# Fitting a nanobody to the strands of major sperm protein

A surface made mostly of beta strands poses a chemical problem: a binder must cover its nonpolar side chains while finding partners for the polar groups it shields from water. Here the surface belongs to major sperm protein from Caenorhabditis, and the binder is a nanobody. All structures and binding effects are computed rather than measured, and may be mistaken.

Target sequence: MAQSVPPGDIQTQPNAKIVFNAPYDDKHTYHIKVINSSARRIGYGIKTTNMKRLGVDPPCGVLDPKEAVLLAVSCDAFAYGQEDTNNDRITVEWTNTPDGAAKQFRREWFQGDGMVRRKNLPIEYNP

Starting nanobody: DVQLVESGGGLVQAGGSLRLSCAASGFTSDDAVTYWGRQAPGKGREWVSGIDDADGVTAYAKSVKGRFTISRDNAKNTLYLQMNNLKPEDTALYYCARYKPLSGSREYWGQGTQVTVSS

Here is the predicted structure of the unmutated complex.
């Protein structure tokens, strides 16, 4: 029954997009704060459009109601202007955890018929 | 202009502790993320730990979690990294960096402070 209930909202900071800044000749780390603004414990996972260049740490976890996590988002050096970055994004996916589950991320929470919500954060690359 | 000055590095034996400081100057207090990175000889830069100065939410690289603690004294505009149970692989130049995530700006990083952990 708990997995039939849609997950509540999260908040992210930044809220609408992530801004990366030149120069892109070295590895840089940015941060996204994710806040579980819902009344239920959630499991979350992070996806990127480019797993070779973009990294996220931690890539997944569990948040109690009102709990936040600070994600480190890394971008490796790359040839800005020669790679297509127009559709780059970070996606936060989340779902309710089963009642009574330990506070430890389980991949199977995302593999069933339970409701999963997603929030896309496009990446803007300043020249 | 904003300046970040790291201090507290040195030579320490494995298992020992050090406390690094990062003093910021020329910067108005606002919502920023300040973080520690490090660079070992012959390797690329590695993110170590960050803290959101508005609510104190912290993040740690897997290799340092449980051993390192980041903190911030807002009154002194100073970031700290308490490093315990140091290992030879922690040997690196440690630097702090600061940026404002809501505006998308990256402002500055410091020159670094050397940490050398002998076996």
């Amino acid at each position: 029954m708990a997995q039939s209930v849609p997950p509540g909202d999260i908040q992210t900071q930044p809220n609408a997009k992530i801004v990366f800044n030149a120069p892109y000749d070295d590895k840089h780390t940015y941060h996204i704060k994710v806040i579980n603004s819902s009344a239920r414990r959630i499991g979350y996972g992070i996806k990127t459009t480019n797993m070779k260049r973009l990294g996220v740490d931690p890539p997944c976890g569990v948040l109690d109601p009102k709990e936040a996590v600070l994600l480190a988002v890394s971008c490796d050096a790359f040839a800005y202007g020669q790679e297509d970055t127009n559709n780059d994004r970070i996606t936060v996916e989340w779902t309710n955890t089963p009642d009574g589950a330990a506070k430890q991320f389980r991949r199977e929470w995302f593999q069933g018929d339970g409701m999963v919500r997603r929030k896309n954060l496009p990446i803007e690359y300043n020249p | 202009d904003v300046q970040l000055v790291e201090s507290g590095g040195g030579l320490v034996q494995a298992g020992g502790s050090l406390r690094l400081s990062c003093a910021a100057s020329g910067f108005t207090s606002d919502d920023a993320v300040t973080y520690w990175g490090r660079q070992a000889p012959g390797k690329g830069r590695e993110w170590v730990s960050g803290i959101d100065d508005a609510d104190g939410v912290t993040a740690y690289a897997k290799s340092v979690k449980g051993r390192f603690t980041i903190s911030r004294d807002n009154a002194k505009n100073t970031l700290y990294l308490q490093m315990n149970n140091l290992k030879p692989e922690d040997t690196a130049l440690y630097y702090c960096a600061r940026y404002k995530p809501l505006s998308g700006s990256r402002e500055y990083w410091g020159q670094g402070t050397q940490v050398t952990v002998s076996s």

Numbering is sequential along each chain and follows no antibody scheme. Every replacement is in the nanobody, and each variant is built from, and compared with, the current lead, the best design so far.

## CDR3 and the aromatic contacts

The first variant changes serine 105 to proline in CDR3, where the serine only grazes target Asn21. It scores below the current lead. The backbone at Pro105 gains a hydrogen bond to Asn21, so the cost may lie in how proline restricts the loop.

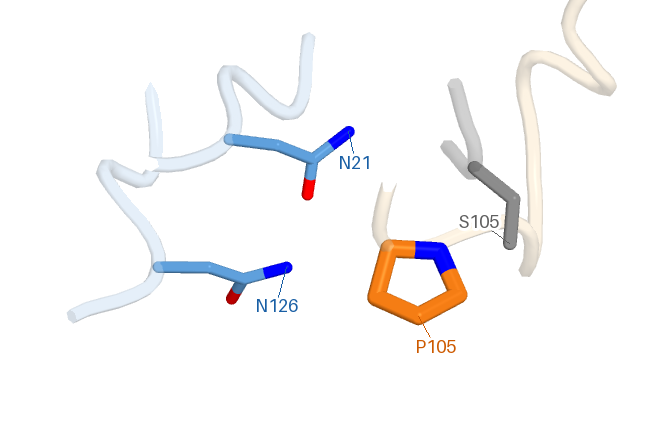
Serine 105 to proline, with the old side chain gray, the new one orange, and target Asn21 and Asn126 blue. Dashes in these pictures mark polar contacts in a single prediction; the description keeps to bonds found in a majority of the models.

Next, tyrosine 35 to arginine is paired with tyrosine 99 to phenylalanine. Tyr35, in CDR1, rests on target His31, while Tyr99, in CDR3, lies against target Tyr30 and hydrogen-bonds to the His31 backbone. Predicted affinity decreases sharply, and no reliable complex emerges. Losing a ring, losing a hydroxyl or adding a charge could each contribute.

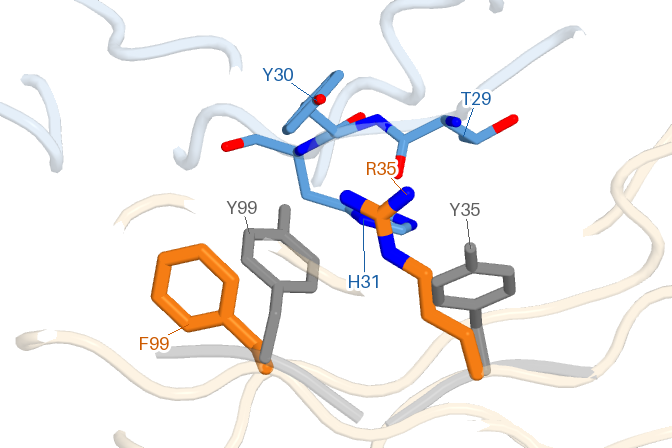
Tyrosine 35 to arginine and tyrosine 99 to phenylalanine, overlaid on the earlier pose by target Thr29, Tyr30 and His31.

Glycine 104 to serine now accompanies serine 105 to proline. The glycine backbone hydrogen-bonds to target Asn21, which Ser105 brushes. Computed binding goes down. Pro105 takes up a backbone bond to Asn21, but Ser104 makes no lasting contact, an apparently unfavorable exchange in this lead.

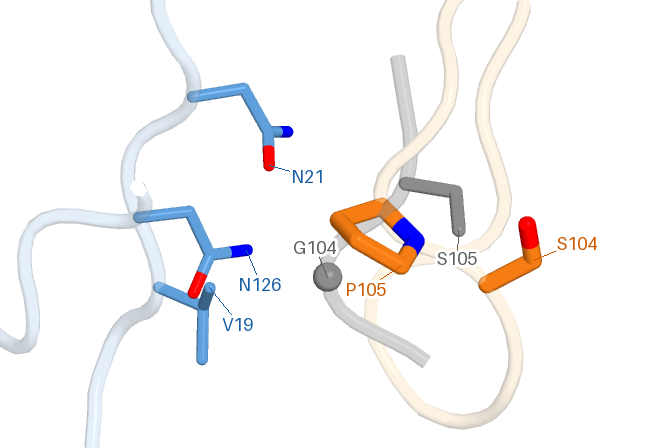
Glycine 104 to serine and serine 105 to proline, with target Val19, Asn21 and Asn126.

Another variant combines isoleucine 51 to leucine, at a CDR2 position that skims target Leu70, with tyrosine 99 to leucine, beside target Tyr30 and His31. It is a far poorer predicted binder and cannot be placed with confidence. Leucine lacks tyrosine's ring and hydroxyl, a plausible cause, although neither replacement is tested alone.

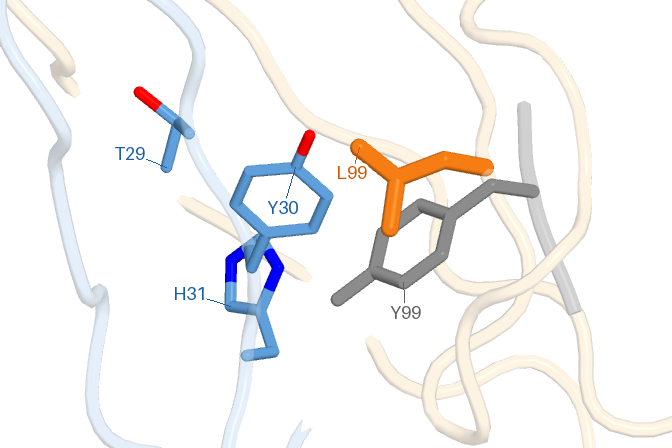
Tyrosine 99 to leucine, with target Thr29, Tyr30 and His31.

Tyrosine 35 to arginine, at the contact with target His31, is then joined by proline 101 to glutamate, where CDR3 lightly meets target Pro14. The variant scores far below the current lead, with no dependable pose. Both Arg35 variants fare badly, which casts suspicion on the arginine without isolating it.

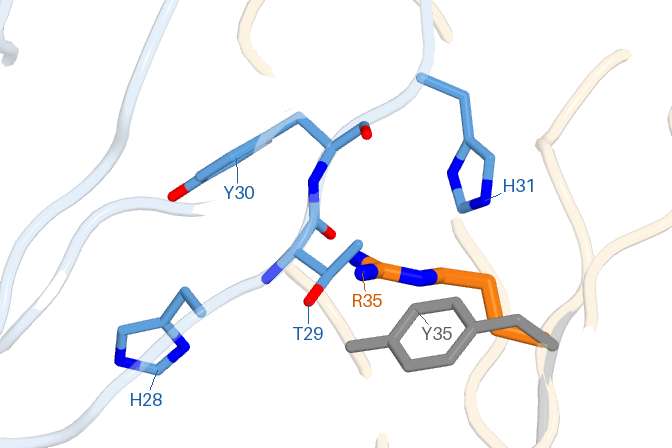
Tyrosine 35 to arginine, overlaid on the earlier pose by target His28, Thr29, Tyr30 and His31.

## CDR2 beside target Lys33 and Leu70

Changing aspartate 55 to tyrosine replaces a residue that lies against target Lys33 and forms a salt bridge with it. Computed binding goes down steeply. The model finds no convincing complex, perhaps because a charge pair is lost and a bulky ring must be accommodated.

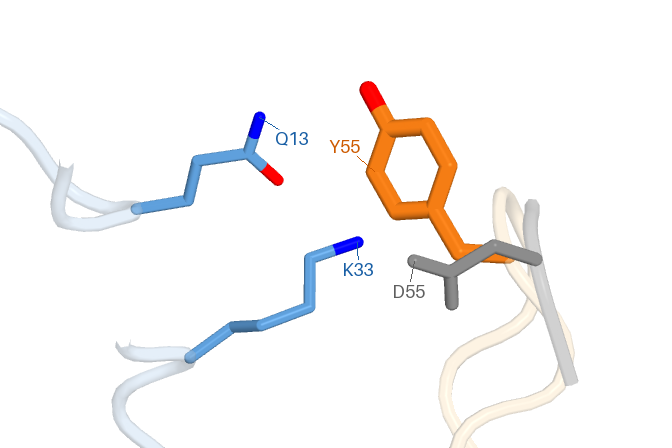
Aspartate 55 to tyrosine, overlaid on the earlier pose by target Gln13 and Lys33.

Glycine 50 to arginine comes with proline 101 to asparagine. Gly50 is just within reach of target His31 and Leu70, as Pro101 is of target Pro14. Predicted affinity decreases greatly, leaving the placement uncertain. There may be no room for arginine at position 50, though losing the proline could also matter.

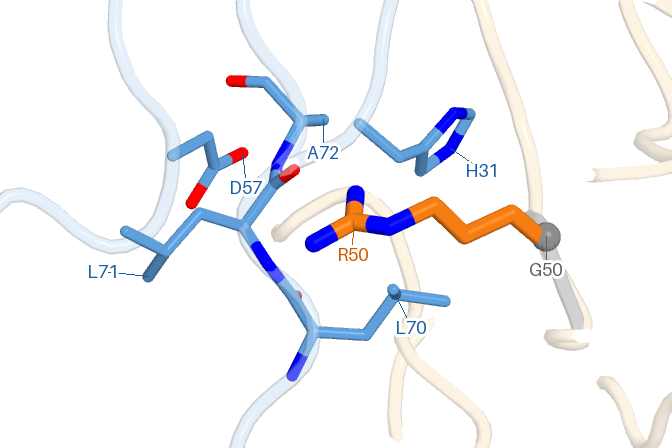
Glycine 50 to arginine, overlaid on the earlier pose by target His31, Asp57, Leu70 and Ala72.

## The CDR3 loop and its surroundings

The next pair is glycine 104 to asparagine and arginine 106 to serine. Gly104 bonds through its backbone to target Asn21, and Arg106 brushes target Asn21, Ala22 and Pro23. The score is essentially unchanged, and the current lead stays. Asn104 grazes target Asn21 and Asn126, Ser106 holds no contact, and binder Trp109 leaves target His28. The lost contacts seem either minor or compensated.

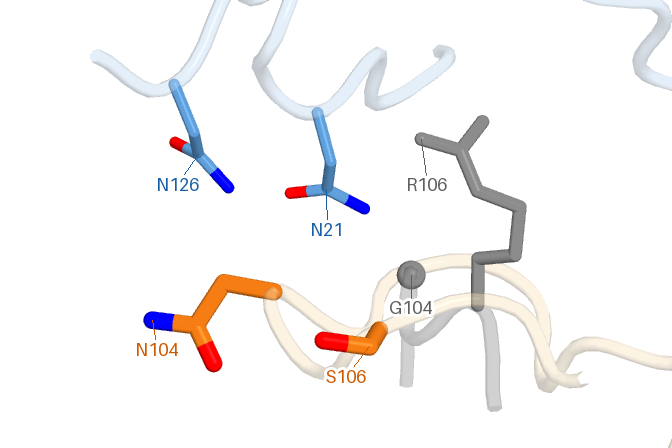
Glycine 104 to asparagine and arginine 106 to serine by target Asn21 and Asn126, with the old binder overlaid on the new pose.

Lysine 100 to glutamate reverses the charge of a residue with no persistent target contact. Predicted affinity increases, and this variant becomes the current lead. Glu100 makes no steady contact either, but binder Ser105 now packs against target Val19 and hydrogen-bonds to its backbone. Binder Val33 reaches target Leu70, while binder Val57 loses target Lys33. The benefit is probably indirect, through loop shape or overall charge.

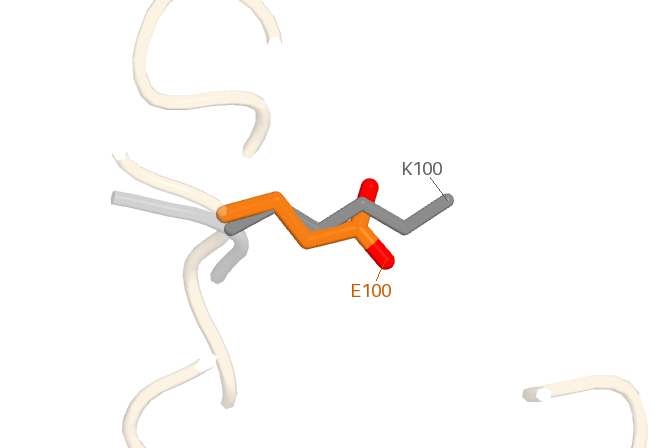
Lysine 100 to glutamate, with no target residue near enough to draw.

With Glu100 in place, glycine 50 to methionine is combined with glycine 104 to leucine. The former glycine skims target His31 and Leu70, and the latter bonds to target Asn21. This variant is far inferior by the score and has no trustworthy pose. Added bulk at either site could be responsible.

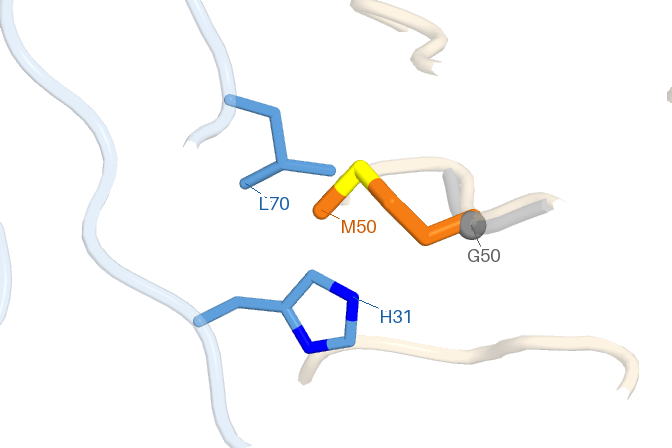
Glycine 50 to methionine, overlaid on the earlier pose by target His31 and Leu70.

Glycine 104 to serine and serine 105 to proline are paired on this lead too. Both old residues make backbone hydrogen bonds to target Asn21, and Ser105 also engages target Val19 and Tyr30. The variant scores above the current lead, and both replacements are kept. Neither new residue holds a steady contact. Instead, binder Asp31 bonds to target Gln13, binder Arg106 rests on Val19, and binder Tyr99 bonds to the Val19 backbone while giving up packing on target His31. The same pair scores below the lead that has Lys100, so its effect appears to depend on Glu100, perhaps through a different loop conformation.

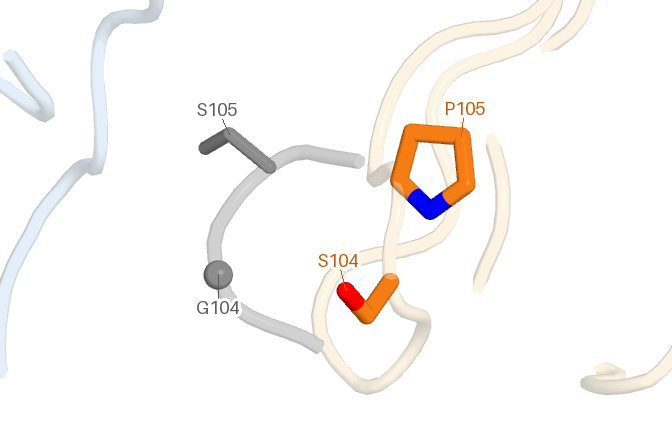
Glycine 104 to serine and serine 105 to proline, with the old binder overlaid on the new pose and no target residue in drawing range.

Aspartate 31 to threonine is next, together with glutamate 107 to proline. Asp31 hydrogen-bonds to target Gln13, and Glu107 to target Asn21, His28 and Tyr30. Computed binding goes far down, and no reliable arrangement is found. Proline cannot reproduce the glutamate's bonding network, a likely but unisolated cause.

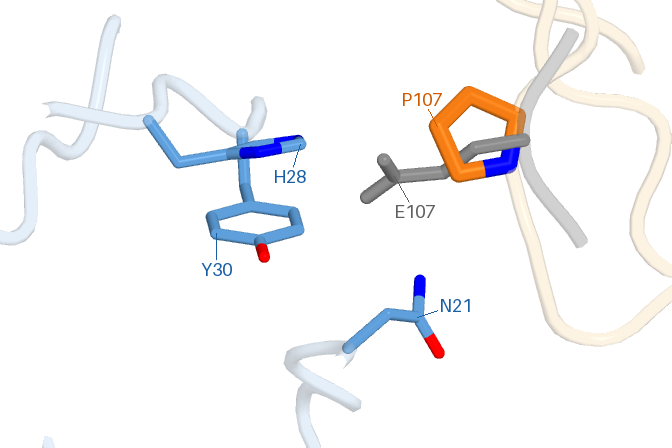
Glutamate 107 to proline, overlaid on the earlier pose by target Asn21, His28 and Tyr30.

Glutamate 107 to tyrosine alters the same network, alongside valine 57 to phenylalanine, where CDR2 covers target Ala68, Val69 and Leu70. The result is a much poorer predicted binder whose position is unresolved. Either ring may be too large, and the carboxylate at 107 is again missing.

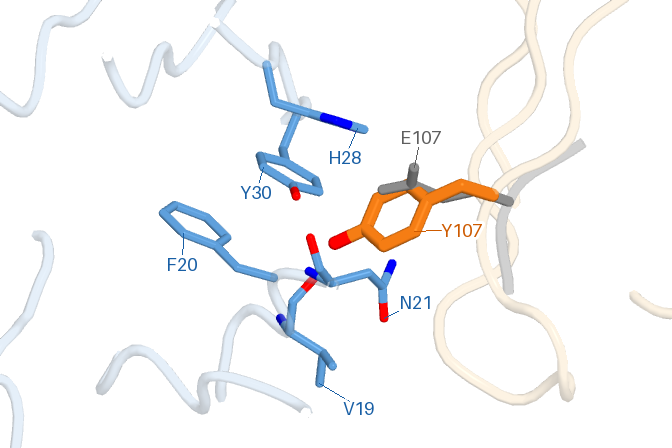
Glutamate 107 to tyrosine, overlaid on the earlier pose by target Val19, Asn21, His28 and Tyr30.

## CDR1 and CDR2 across the strands

Tyrosine 35 to leucine changes only the residue resting on target His31. Predicted affinity decreases sharply. Leu35 still meets His31, as binder Trp47 now does through packing, and binder Pro105 reaches target Val19. However, binder Asp31 loses target Gln13 and binder Arg106 loses Val19. These exchanges do not explain so large a drop, but the ring or hydroxyl of tyrosine may supply something leucine cannot.

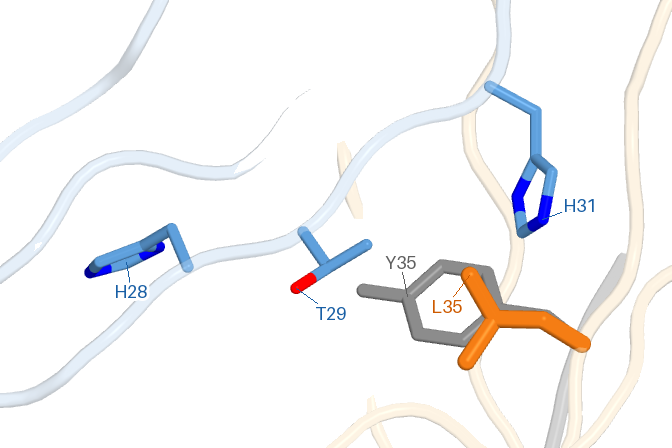
Tyrosine 35 to leucine, with target His28, Thr29 and His31.

Valine 57 to leucine is paired with arginine 106 to lysine. Val57 covers target Ala68, Val69 and Leu70, and Arg106 lies on target Val19. Computed binding goes up, and both replacements carry forward. Leu57 keeps the valine's partners and adds target Lys33. Lys106 merely brushes target Asn21, binder Pro105 settles on Val19, and binder Asp31 loses its bond to target Gln13. Leucine's longer reach may help, but the credit cannot be divided.

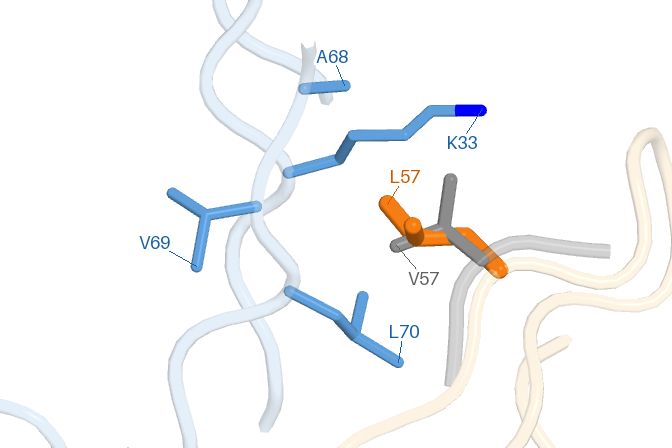
Valine 57 to leucine, with target Lys33, Ala68, Val69 and Leu70.

Glycine 50 to aspartate is made alone, at the position skirting target His31 and Leu70. It scores far below the current lead, without a credible complex. Positive, nonpolar and negative side chains here have all accompanied large losses, which suggests a shortage of space.

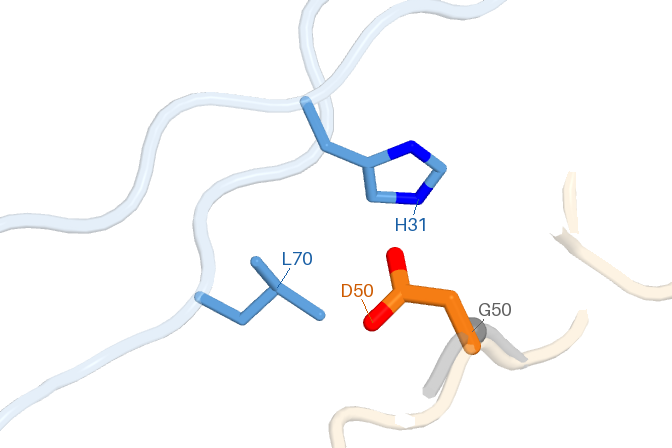
Glycine 50 to aspartate, overlaid on the earlier pose by target His31 and Leu70.

Tyrosine 35 to glycine comes with leucine 57 to isoleucine. In this lead, Tyr35 lies on target Thr29 and His31 and bonds to the Thr29 backbone, while Leu57 spans target Lys33 and Ala68 through Leu70. The variant is far inferior by the score. Gly35 holds no contact, and Ile57 retains only Ala68. Among wider shifts, binder Tyr99 trades target Val19 and Tyr30 for His31, and binder Arg45 loses packing on target Asp26. Reduced packing at both replaced sites probably unsettles the interface.

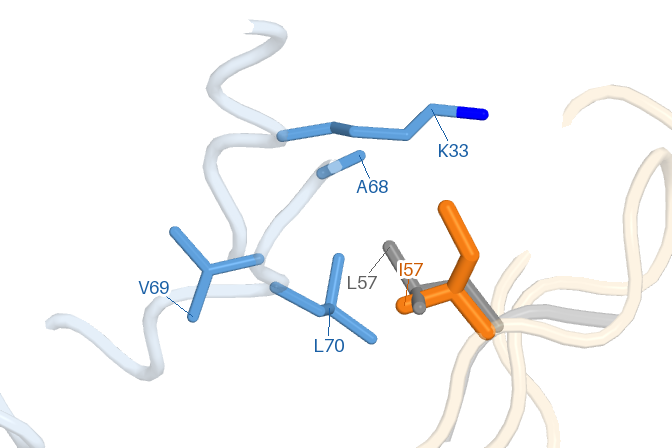
Leucine 57 to isoleucine, with target Lys33, Ala68, Val69 and Leu70.

Aspartate 55 to lysine is combined with lysine 106 to threonine. Asp55 forms a salt bridge with target Lys33, and Lys106 grazes target Asn21. Predicted affinity decreases. Lys55 has no steady partner, Thr106 still grazes Asn21, and binder Glu107 no longer packs against it. As with tyrosine at 55, the missing charge pair is a likely contributor.

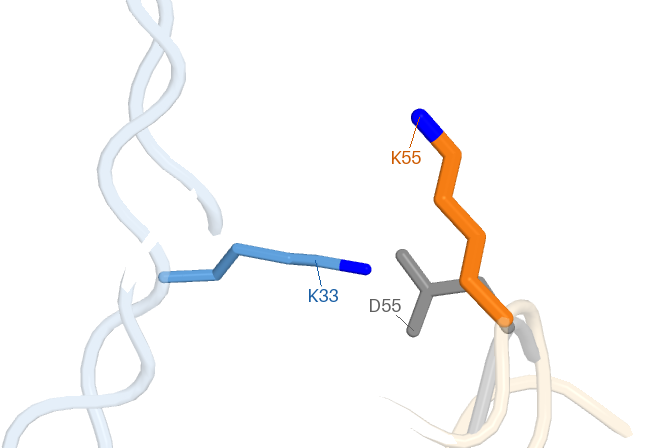
Aspartate 55 to lysine, with target Lys33.

## The whole interface

The best design overall carries lysine 100 to glutamate, glycine 104 to serine, serine 105 to proline, valine 57 to leucine and arginine 106 to lysine. It scores far above the start, and its interface is modelled with confidence.

Final nanobody: DVQLVESGGGLVQAGGSLRLSCAASGFTSDDAVTYWGRQAPGKGREWVSGIDDADGLTAYAKSVKGRFTISRDNAKNTLYLQMNNLKPEDTALYYCARYEPLSSPKEYWGQGTQVTVSS

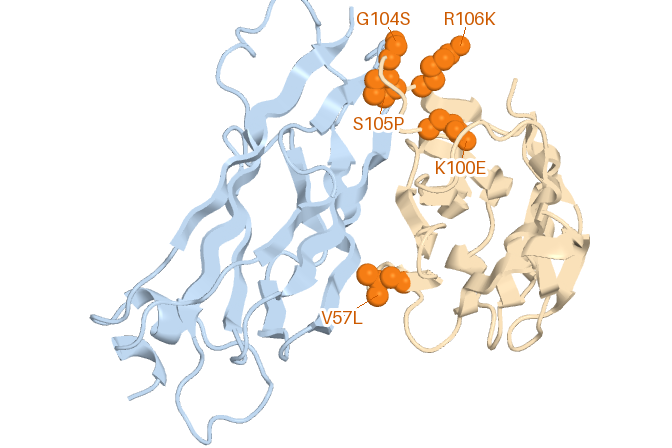
The final complex, with the target pale blue, the binder pale orange and side chains that differ from the start as orange spheres.

The predictions favor aromatic residues with hydrogen-bonding groups across the strands. Binder Tyr35 covers target Thr29 and His31, and binder Tyr99 meets target Tyr30 and the Val19 backbone. Framework Trp47, never varied, packs on target Thr29 and Ala72 and bonds to His31. Aliphatic side chains suit target Leu70, which is met by binder Val33, Leu57 and Ala59.

Around this packing, the favored design matches polar groups. Binder Asp52 and Asp55 pair with target Lys33, binder Arg45 pairs with target Asp26, and binder Glu107 bonds to target Asn21, His28 and Tyr30. In CDR3, the Ser104 and Pro105 pair is favored with Glu100 but not with Lys100, and the proline ultimately rests on target Val19.

The predictions argue most directly against adding a side chain at binder Gly50, giving up Tyr35 or removing the acid at 55. On the less certain evidence of paired replacements, they also favor keeping Tyr99 and Glu107.